A phenylalanine on a strand of the target, a HIT family protein from the Terrabacteria group, sits near the middle of the site studied here. Histidine-bearing loops and two helices complete the surface, and the binder is a 70-residue miniprotein. All structures are computed, and the effect of each mutation is inferred from a model's assessment of the interface, not from measurement.

Target sequence: MAIVFLNKYPSLYGYVLVCPKEHREMVTGDFSPDEYLALQRVVYQIGEAVRKSVPAERVYILSLGSQQGNKHVHWHIAPLPPGVPFEDQQLAALSVNNGILDLSDEEMAAMADQIRANIEGL

Starting binder: GKEELVEAYGEYYDEYIPDEAVDAFLEAIKDKGVSEEDLLDEFDKWLVRNYPGHVAAFVPDNGKFYLPNQ

The two are predicted to dock like this:
């Protein structure tokens, strides 16, 4: 039903995406109520795993729907670390225009392992 | 086959699927007797096992995440 992967262009450490496996372009119009709620249970479970895996003062969970050139809908789960100034929170913290972390393959693998460890308790 | 896997992930997933991944997957399973109806699910599992950025896949049948061998 869904696949979970690290954001390739992360503005925050621990930023993941949850995507339905089937191509869907309209939130909520391309889902039955049961499909949507089942997906949101997955989003909840991954949100908890991410929150436990990194120092997070807040967690942002959102979908912006589809976009030209990026039509497959997905959910962002973005942990905000402590100490981020007020003006840099929320959408500013998510924007690639405000900076992308340069994570090595080894750093990405370690983050994935940390999140997986917190999934296994579900 | 290959065209079916590429189409299944759509425009967004093309950015997150390494260019060589489909060919590498099909080579890895060529002698394993994987049916066409199982290819998509086996590819998801293969991605999770082989690419560090692919954290997990959710399998609704048993309510569990597919994780790499732990």

At the start, binder Tyr12, Tyr13 and Tyr16 in the first helix surround that residue, target Phe5. A binder strand pairs with the target's first strand, and the binder's tail lies against the target helices. Mutations are always in the binder, and each variant is built on, and compared with, the best design so far.

Q: What does Y51Q+G53W do? In the loop before the binder strand, Tyr51 grazes target Arg116 and Gly53 makes a backbone hydrogen bond with target Leu6.

A: The ranking is essentially unchanged, and the starting design stays. Gln51 still grazes Arg116, while Trp53 keeps the bond and packs against Leu6. That added contact brings no evident benefit.

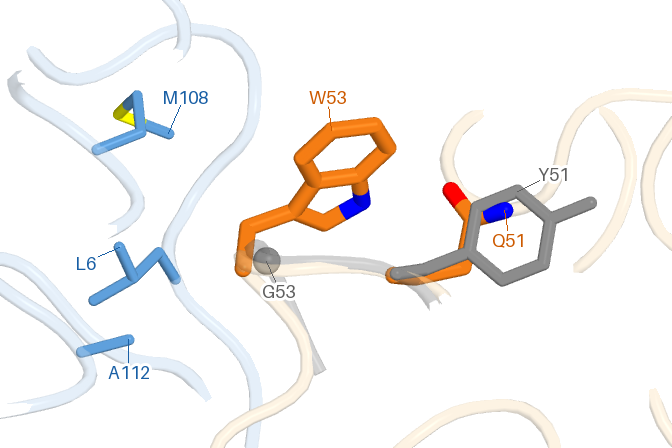
Y51Q+G53W near target Leu6, Met108 and Ala112, with old side chains gray, new ones orange and target residues blue. Only one of the repeated predictions is pictured each time, with dashes for its possible hydrogen bonds; the text counts only contacts that most of the models share.

Q: Binder Tyr13 rests on target Ile3, Phe5, Cys19 and His72, and Ala56 pairs its backbone with target Val4. How does Y13R+A56S fare?

A: It is predicted to bind about as well, and is not kept. Arg13 has no lasting contact. Ser56 adds a backbone hydrogen bond to target Arg116, and binder Glu11 reaches target Asn70 and Lys71, which may offset the lost ring and weakened loop contacts.

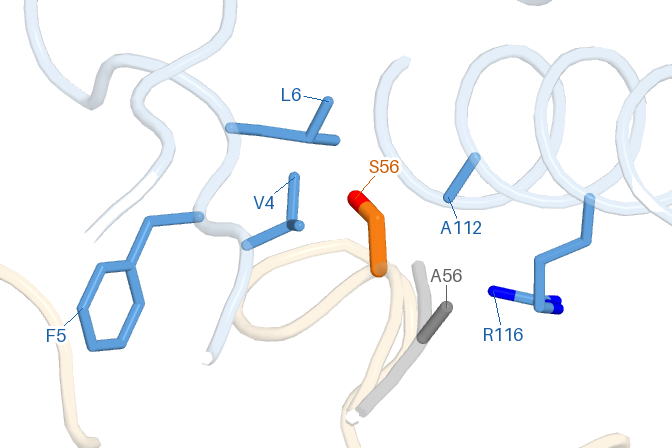
A56S near target Val4, Leu6 and Arg116, with the old binder laid onto the new pose.

Q: What follows from H54F+L67Y? Binder His54 hydrogen-bonds through its backbone to target Arg116, and Leu67 in the tail lies on target Arg116, Ile119 and Glu120.

A: The model sees no real difference, so neither mutation is retained. Phe54 adds packing on target Ile3 and Phe5, while Tyr67 loses Glu120. The two effects may cancel, or both may be small.

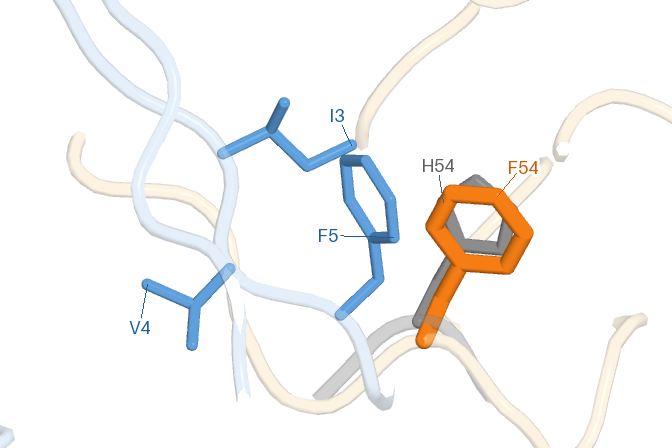
H54F beside target Ile3, Val4 and Phe5.

Q: Binder His54 and Ala56 meet the target through backbone bonds, to Arg116 and Val4 respectively. What about H54Y+A56V?

A: This pair is predicted to stabilize the complex greatly and becomes the best design so far. Tyr54 packs on target Phe5 and takes over Gly53's backbone bond with Leu6. Val56 packs on target Val4 and Leu6 and bonds to Arg116, and binder Ala57 now pairs with Val4 in place of Val55. The strand seems to slide by one residue, seating valine, a good strand former, against nonpolar side chains. Neither mutation is tested alone.

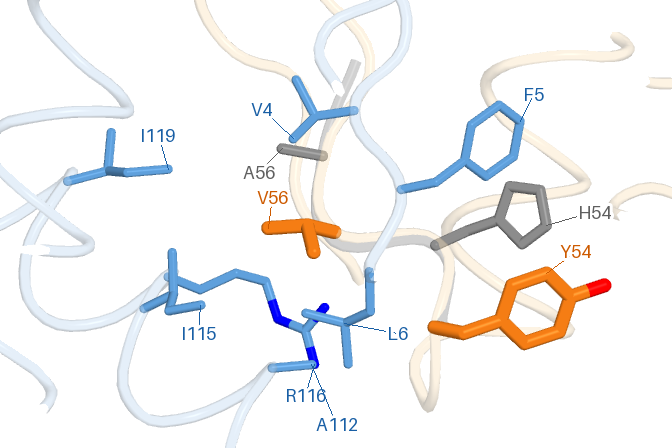
H54Y+A56V among target Val4, Phe5, Leu6, Ile115 and Arg116.

Q: How does Y12V+Y16L+L40I+A57G compare? Binder Tyr12 now touches target Cys19, His72 and His74, and Tyr16 touches Phe5, Asn7, Lys8 and Leu17, both with hydrogen bonds. Leu40 in the third helix leans on target Lys21, and Ala57 on Val4.

A: It is much less likely to bind, by the model, and is discarded. Val12 keeps only His72, Leu16 only Phe5 and Leu17, Ile40 hardly reaches Lys21, and Gly57 retains just its backbone bond. Thinner packing in several places and a more flexible strand are plausible causes, but no single mutation can be blamed.

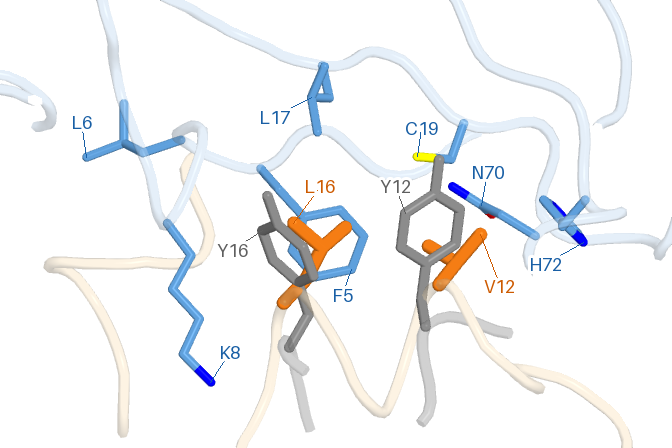
Y12V+Y16L near target Phe5, Lys8, Leu17, Cys19 and His72.

Q: Binder Leu47, in the third helix, brushes target Ile3. Val55 packs on target Ile3 and Phe5, with a backbone bond to Arg116. What is the effect of L47I+V55N?

A: The variant ranks far lower and is dropped. The model cannot place the binder reliably, so new contacts are unknown. Polar asparagine probably suits the nonpolar Ile3 and Phe5 poorly, though the branched Ile47 could also strain its helix.

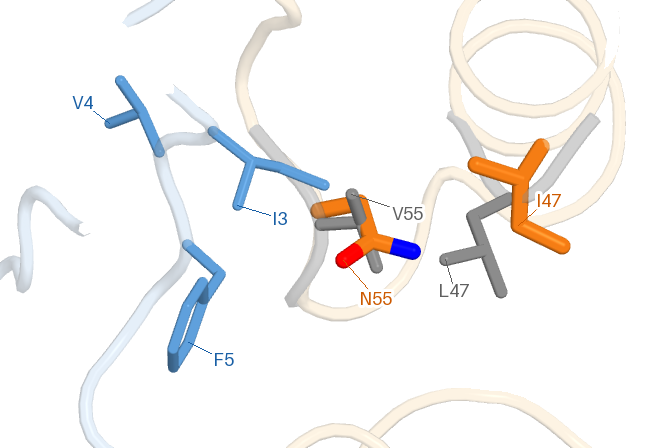
L47I+V55N beside target Ile3, Val4 and Phe5.

Q: What happens with E15K+P68E? Binder Glu15 has a backbone hydrogen bond to target Lys8, and Pro68 in the tail rests on target Arg116.

A: Predicted binding is far worse, with no trustworthy pose, and the pair is rejected. Lys15 may be repelled by Lys8, and losing proline may loosen the tail, but there are no contacts to confirm either idea.

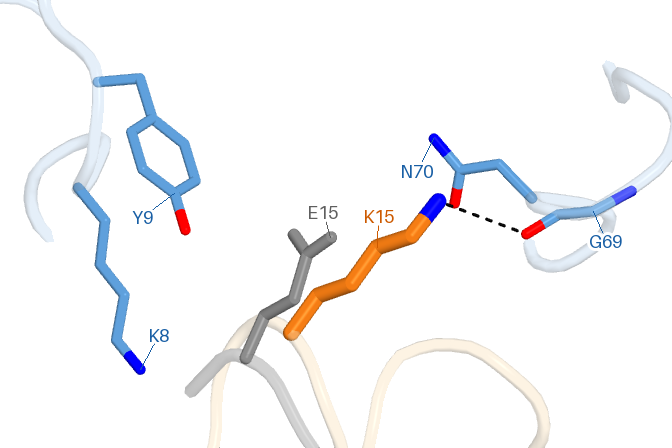
E15K near target Lys8, Tyr9, Gly69 and Asn70.

Q: Binder Glu11 lies against target His72, while Phe58 on the strand only skims target Met1, Ala2 and Lys21. How does E11Y+F58Y do?

A: It ranks about level and is not adopted. Tyr11 adds target His23 and Tyr58 packs on Lys21, but binder Tyr12 loses His74 and Leu40 loses Lys21. Contacts appear to be traded rather than gained.

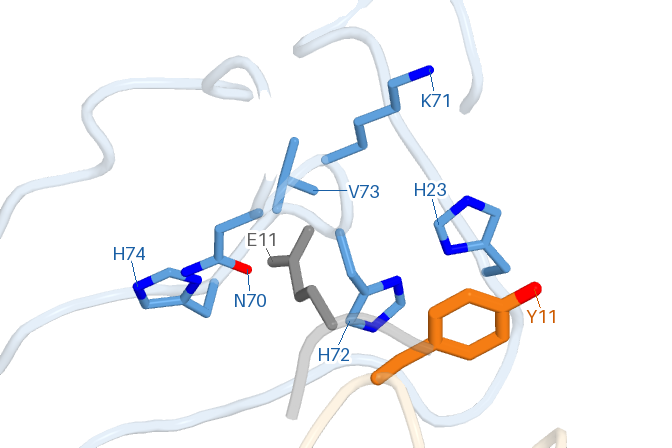
E11Y near target His23, Asn70, His72 and His74.

Q: What comes of Y16R+I17L+D44N+F65L? Binder Tyr16 spans target Phe5, Asn7, Lys8 and Leu17, and Ile17 touches Phe5. Asp44 forms a salt bridge with target Lys21, and Phe65 covers target Gln45, Ile46 and Ile119.

A: Predicted stability hardly moves, and the best design so far stands. Arg16 just brushes target Met108, Leu17 loses its contact, Asn44 meets Ile3, and Leu65 keeps only Ile119. New packing by binder Val56 and Phe58 may compensate, though the contacts do not fully explain such tolerance.

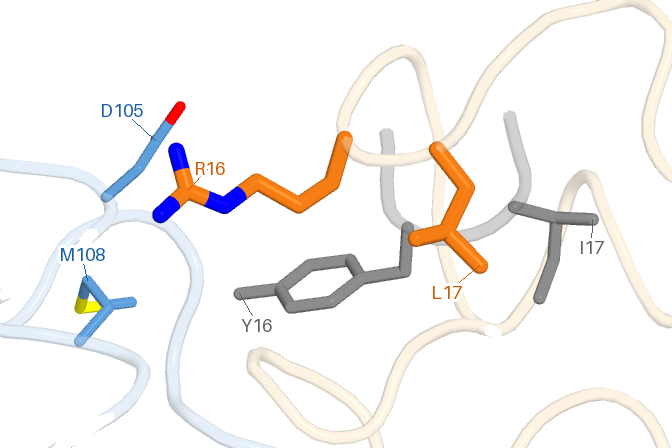
Y16R+I17L near target Asp105 and Met108, with the old binder laid onto the new pose.

Q: Binder Tyr12 sits on target Cys19, His72 and His74, while Tyr13 now has no stable partner. Asp44 pairs with target Lys21, and Phe58 skims Met1, Ala2 and Lys21. What does Y12D+Y13F+D44L+F58Y do?

A: The model finds it more likely to bind, and all four mutations are carried forward. Phe13 takes over Cys19 and His72 as Asp12 moves to the rim, near target His23. Leu44 and Tyr58 both pack on target Ile3 and Lys21, and binder Tyr9 bonds to the target backbone at Pro20 and Lys21. Covering Ile3 and the lysine's hydrocarbon stem may be worth more than an exposed salt bridge, although the credit cannot be divided.

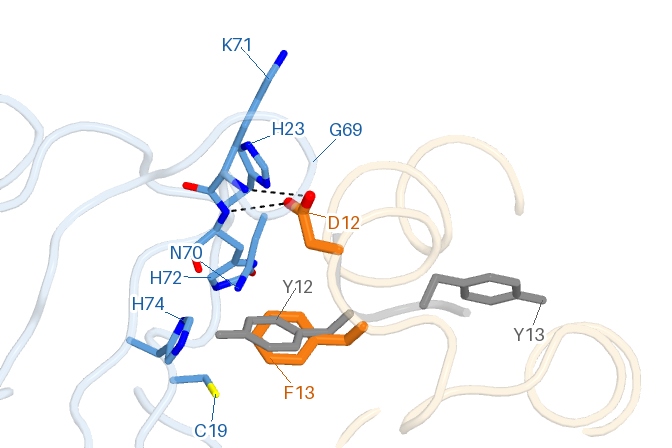
Y12D+Y13F among target Cys19, His23, Asn70, His72 and His74.

Q: And D12N+G53I? Binder Asp12 lightly touches target His23 and the loop from Gly69 to Lys71, while Gly53 grazes target Leu6, Met108, Ala109 and Ala112.

A: Binding is predicted to be much the same, so the pair is left behind. Asn12 stays peripheral, suggesting that its charge matters little here. Ile53 packs on target Asp105 and Met108, but binder Tyr54 loses Phe5 and Leu67 loses Arg116, perhaps cancelling any gain.

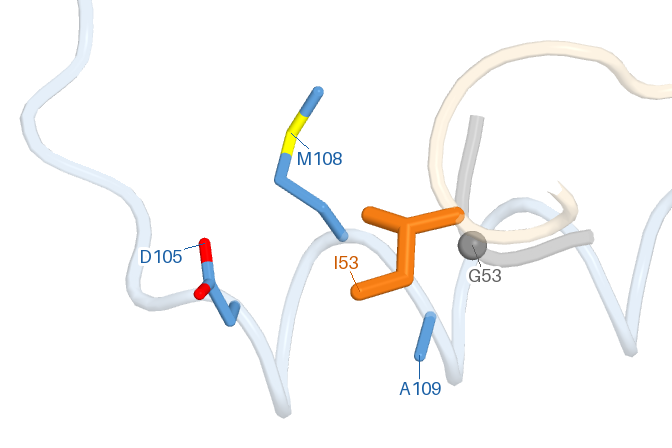
G53I beside target Asp105, Met108 and Ala109.

Q: Binder Asp14, in the first helix, has no regular target contact, and Phe65 packs on target Gln45, Ile46 and Ile119. How does D14G+F65Y fare?

A: It is predicted to bind far better and becomes the best design so far. Tyr65 preserves the packing and adds a hydrogen bond to Gln45, a good match for a nonpolar patch with a polar edge. Gly14 merely grazes target Lys8, but it may let the helix resettle: binder Asp12 gains His23, Phe13 gains Ile3 and Glu15 gains Asn70, while Tyr9 lets go. Either mutation could drive the improvement.

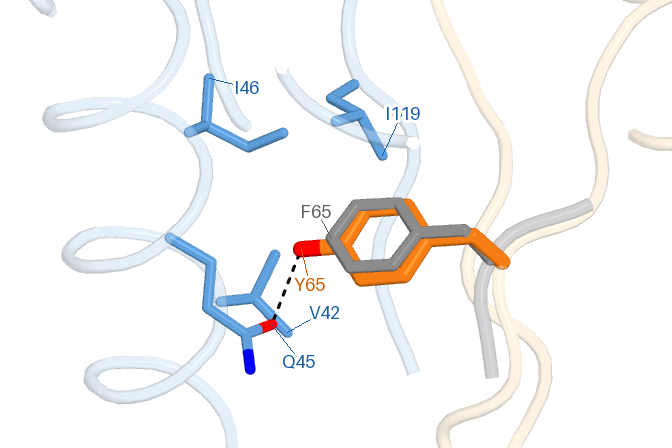
F65Y against target Val42, Gln45, Ile46 and Ile119.

Q: What does F13A+L40Y bring? Binder Phe13 contacts target Ile3, Phe5, Cys19 and His72, and Leu40 rests on target Lys21.

A: The change is predicted to destabilize the complex severely and is not kept. Tyr40 still packs on Lys21, but Ala13 holds nothing, and binder Asp12, Tyr16 and Ile17 each lose a contact. The ring probably anchors the helix in this arrangement, although it was dispensable in the starting design, where other contacts seemed to compensate.

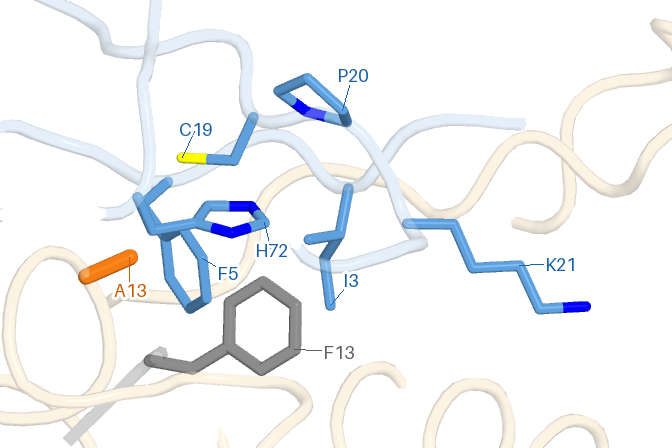
F13A near target Ile3, Phe5, Cys19 and His72.

Q: At the strand's end, binder Val59 pairs with the backbone of target Met1 and Ala2 and touches Val42, while Pro60 brushes Met1. What about V59I+P60G?

A: The ranking holds steady, and the variant is set aside. Ile59 keeps those contacts and adds packing on Ala2, Gly60 still brushes Met1, and binder Tyr58 loses a hydrogen bond to target Lys21. Backbone pairing likely matters more here than the exact side chains.

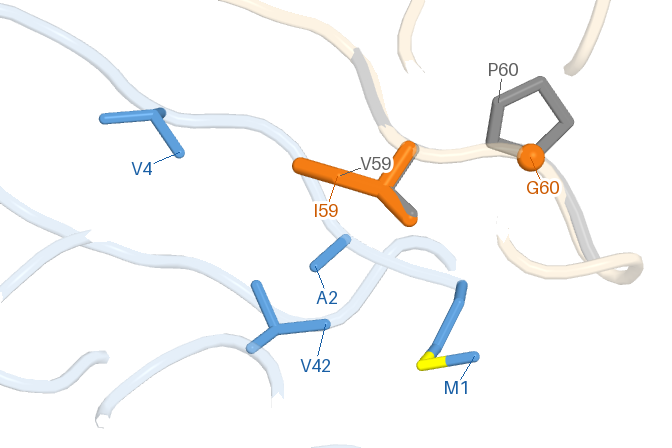
V59I+P60G beside target Met1, Ala2, Val4 and Val42.

Q: How does F13A+P68G compare? Binder Phe13 sits among target Ile3, Phe5, Cys19 and His72, and Pro68 lies on target Arg116.

A: It ranks far lower and is discarded. Ala13 only grazes target Asn70 and His72, Gly68 loses Arg116, and binder Asp12 leaves His23 and His72. Binder Glu7 and Ala8 reach His23 instead, bringing Glu7 near the like-charged target Glu25. A second large drop with F13A points toward the missing ring, though Gly68 may contribute.

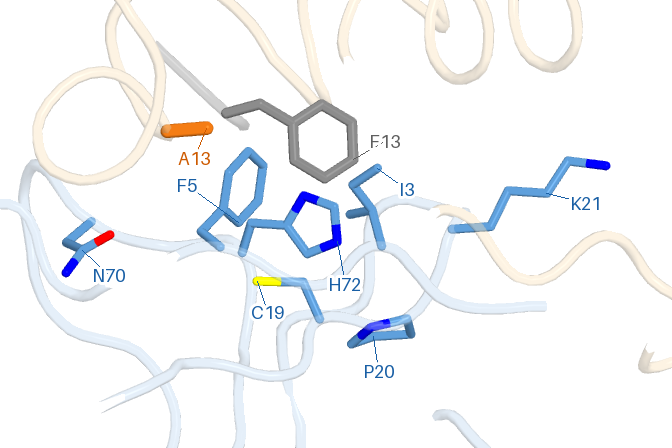
F13A near target Ile3, Phe5, Cys19, Asn70 and His72.

Q: Binder Glu11 now has no consistent partner, and Gly53 skims target Leu6, Met108 and Ala109. What results from E11H+G53Y?

A: By the model, this variant is less likely to bind, and it is dropped. His11 finds no partner either, Tyr53 packs on Ala109, and binder Tyr54 gains Met108. These contacts do not explain the decline, and other bulky residues at position 53 were tolerated earlier.

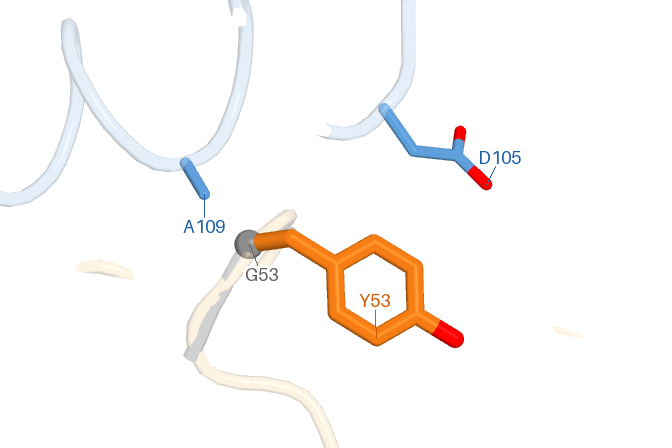
G53Y beside target Asp105 and Ala109.

The best design overall carries Y12D+Y13F+D14G+D44L+H54Y+A56V+F58Y+F65Y. It ranks far higher than the start, and its interface is predicted with confidence.

Final binder: GKEELVEAYGEDFGEYIPDEAVDAFLEAIKDKGVSEEDLLDEFLKWLVRNYPGYVVAYVPDNGKYYLPNQ

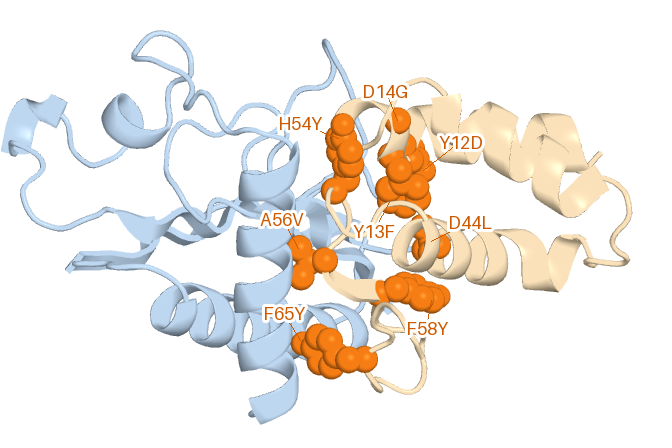
The whole final complex, with the target pale blue, the binder pale orange and side chains that differ from the start as orange spheres.

The predictions favor a binder whose residues 54 to 59 pair with the target backbone from Met1 to Leu6, with small branched nonpolar side chains at 55 and 56 covering target Ile3, Val4, Phe5 and Leu6. They also favor an aromatic ring at binder 13 against target Phe5, Cys19 and His72, leucine at 44 and tyrosine at 58 around target Lys21, and tyrosine at 65 to cover target Ile46 and Ile119 while bonding to Gln45. Glycine at 14 accompanies one of the large gains.

Since these mutations come in groups, the cautions are tentative. Avoid alanine at binder 13, a polar residue at 55, a positive charge at 15 near target Lys8, replacing Pro68 over target Arg116, and trimming several interface side chains at once. Extra bulk at binder 11 or 53 brings no predicted gain.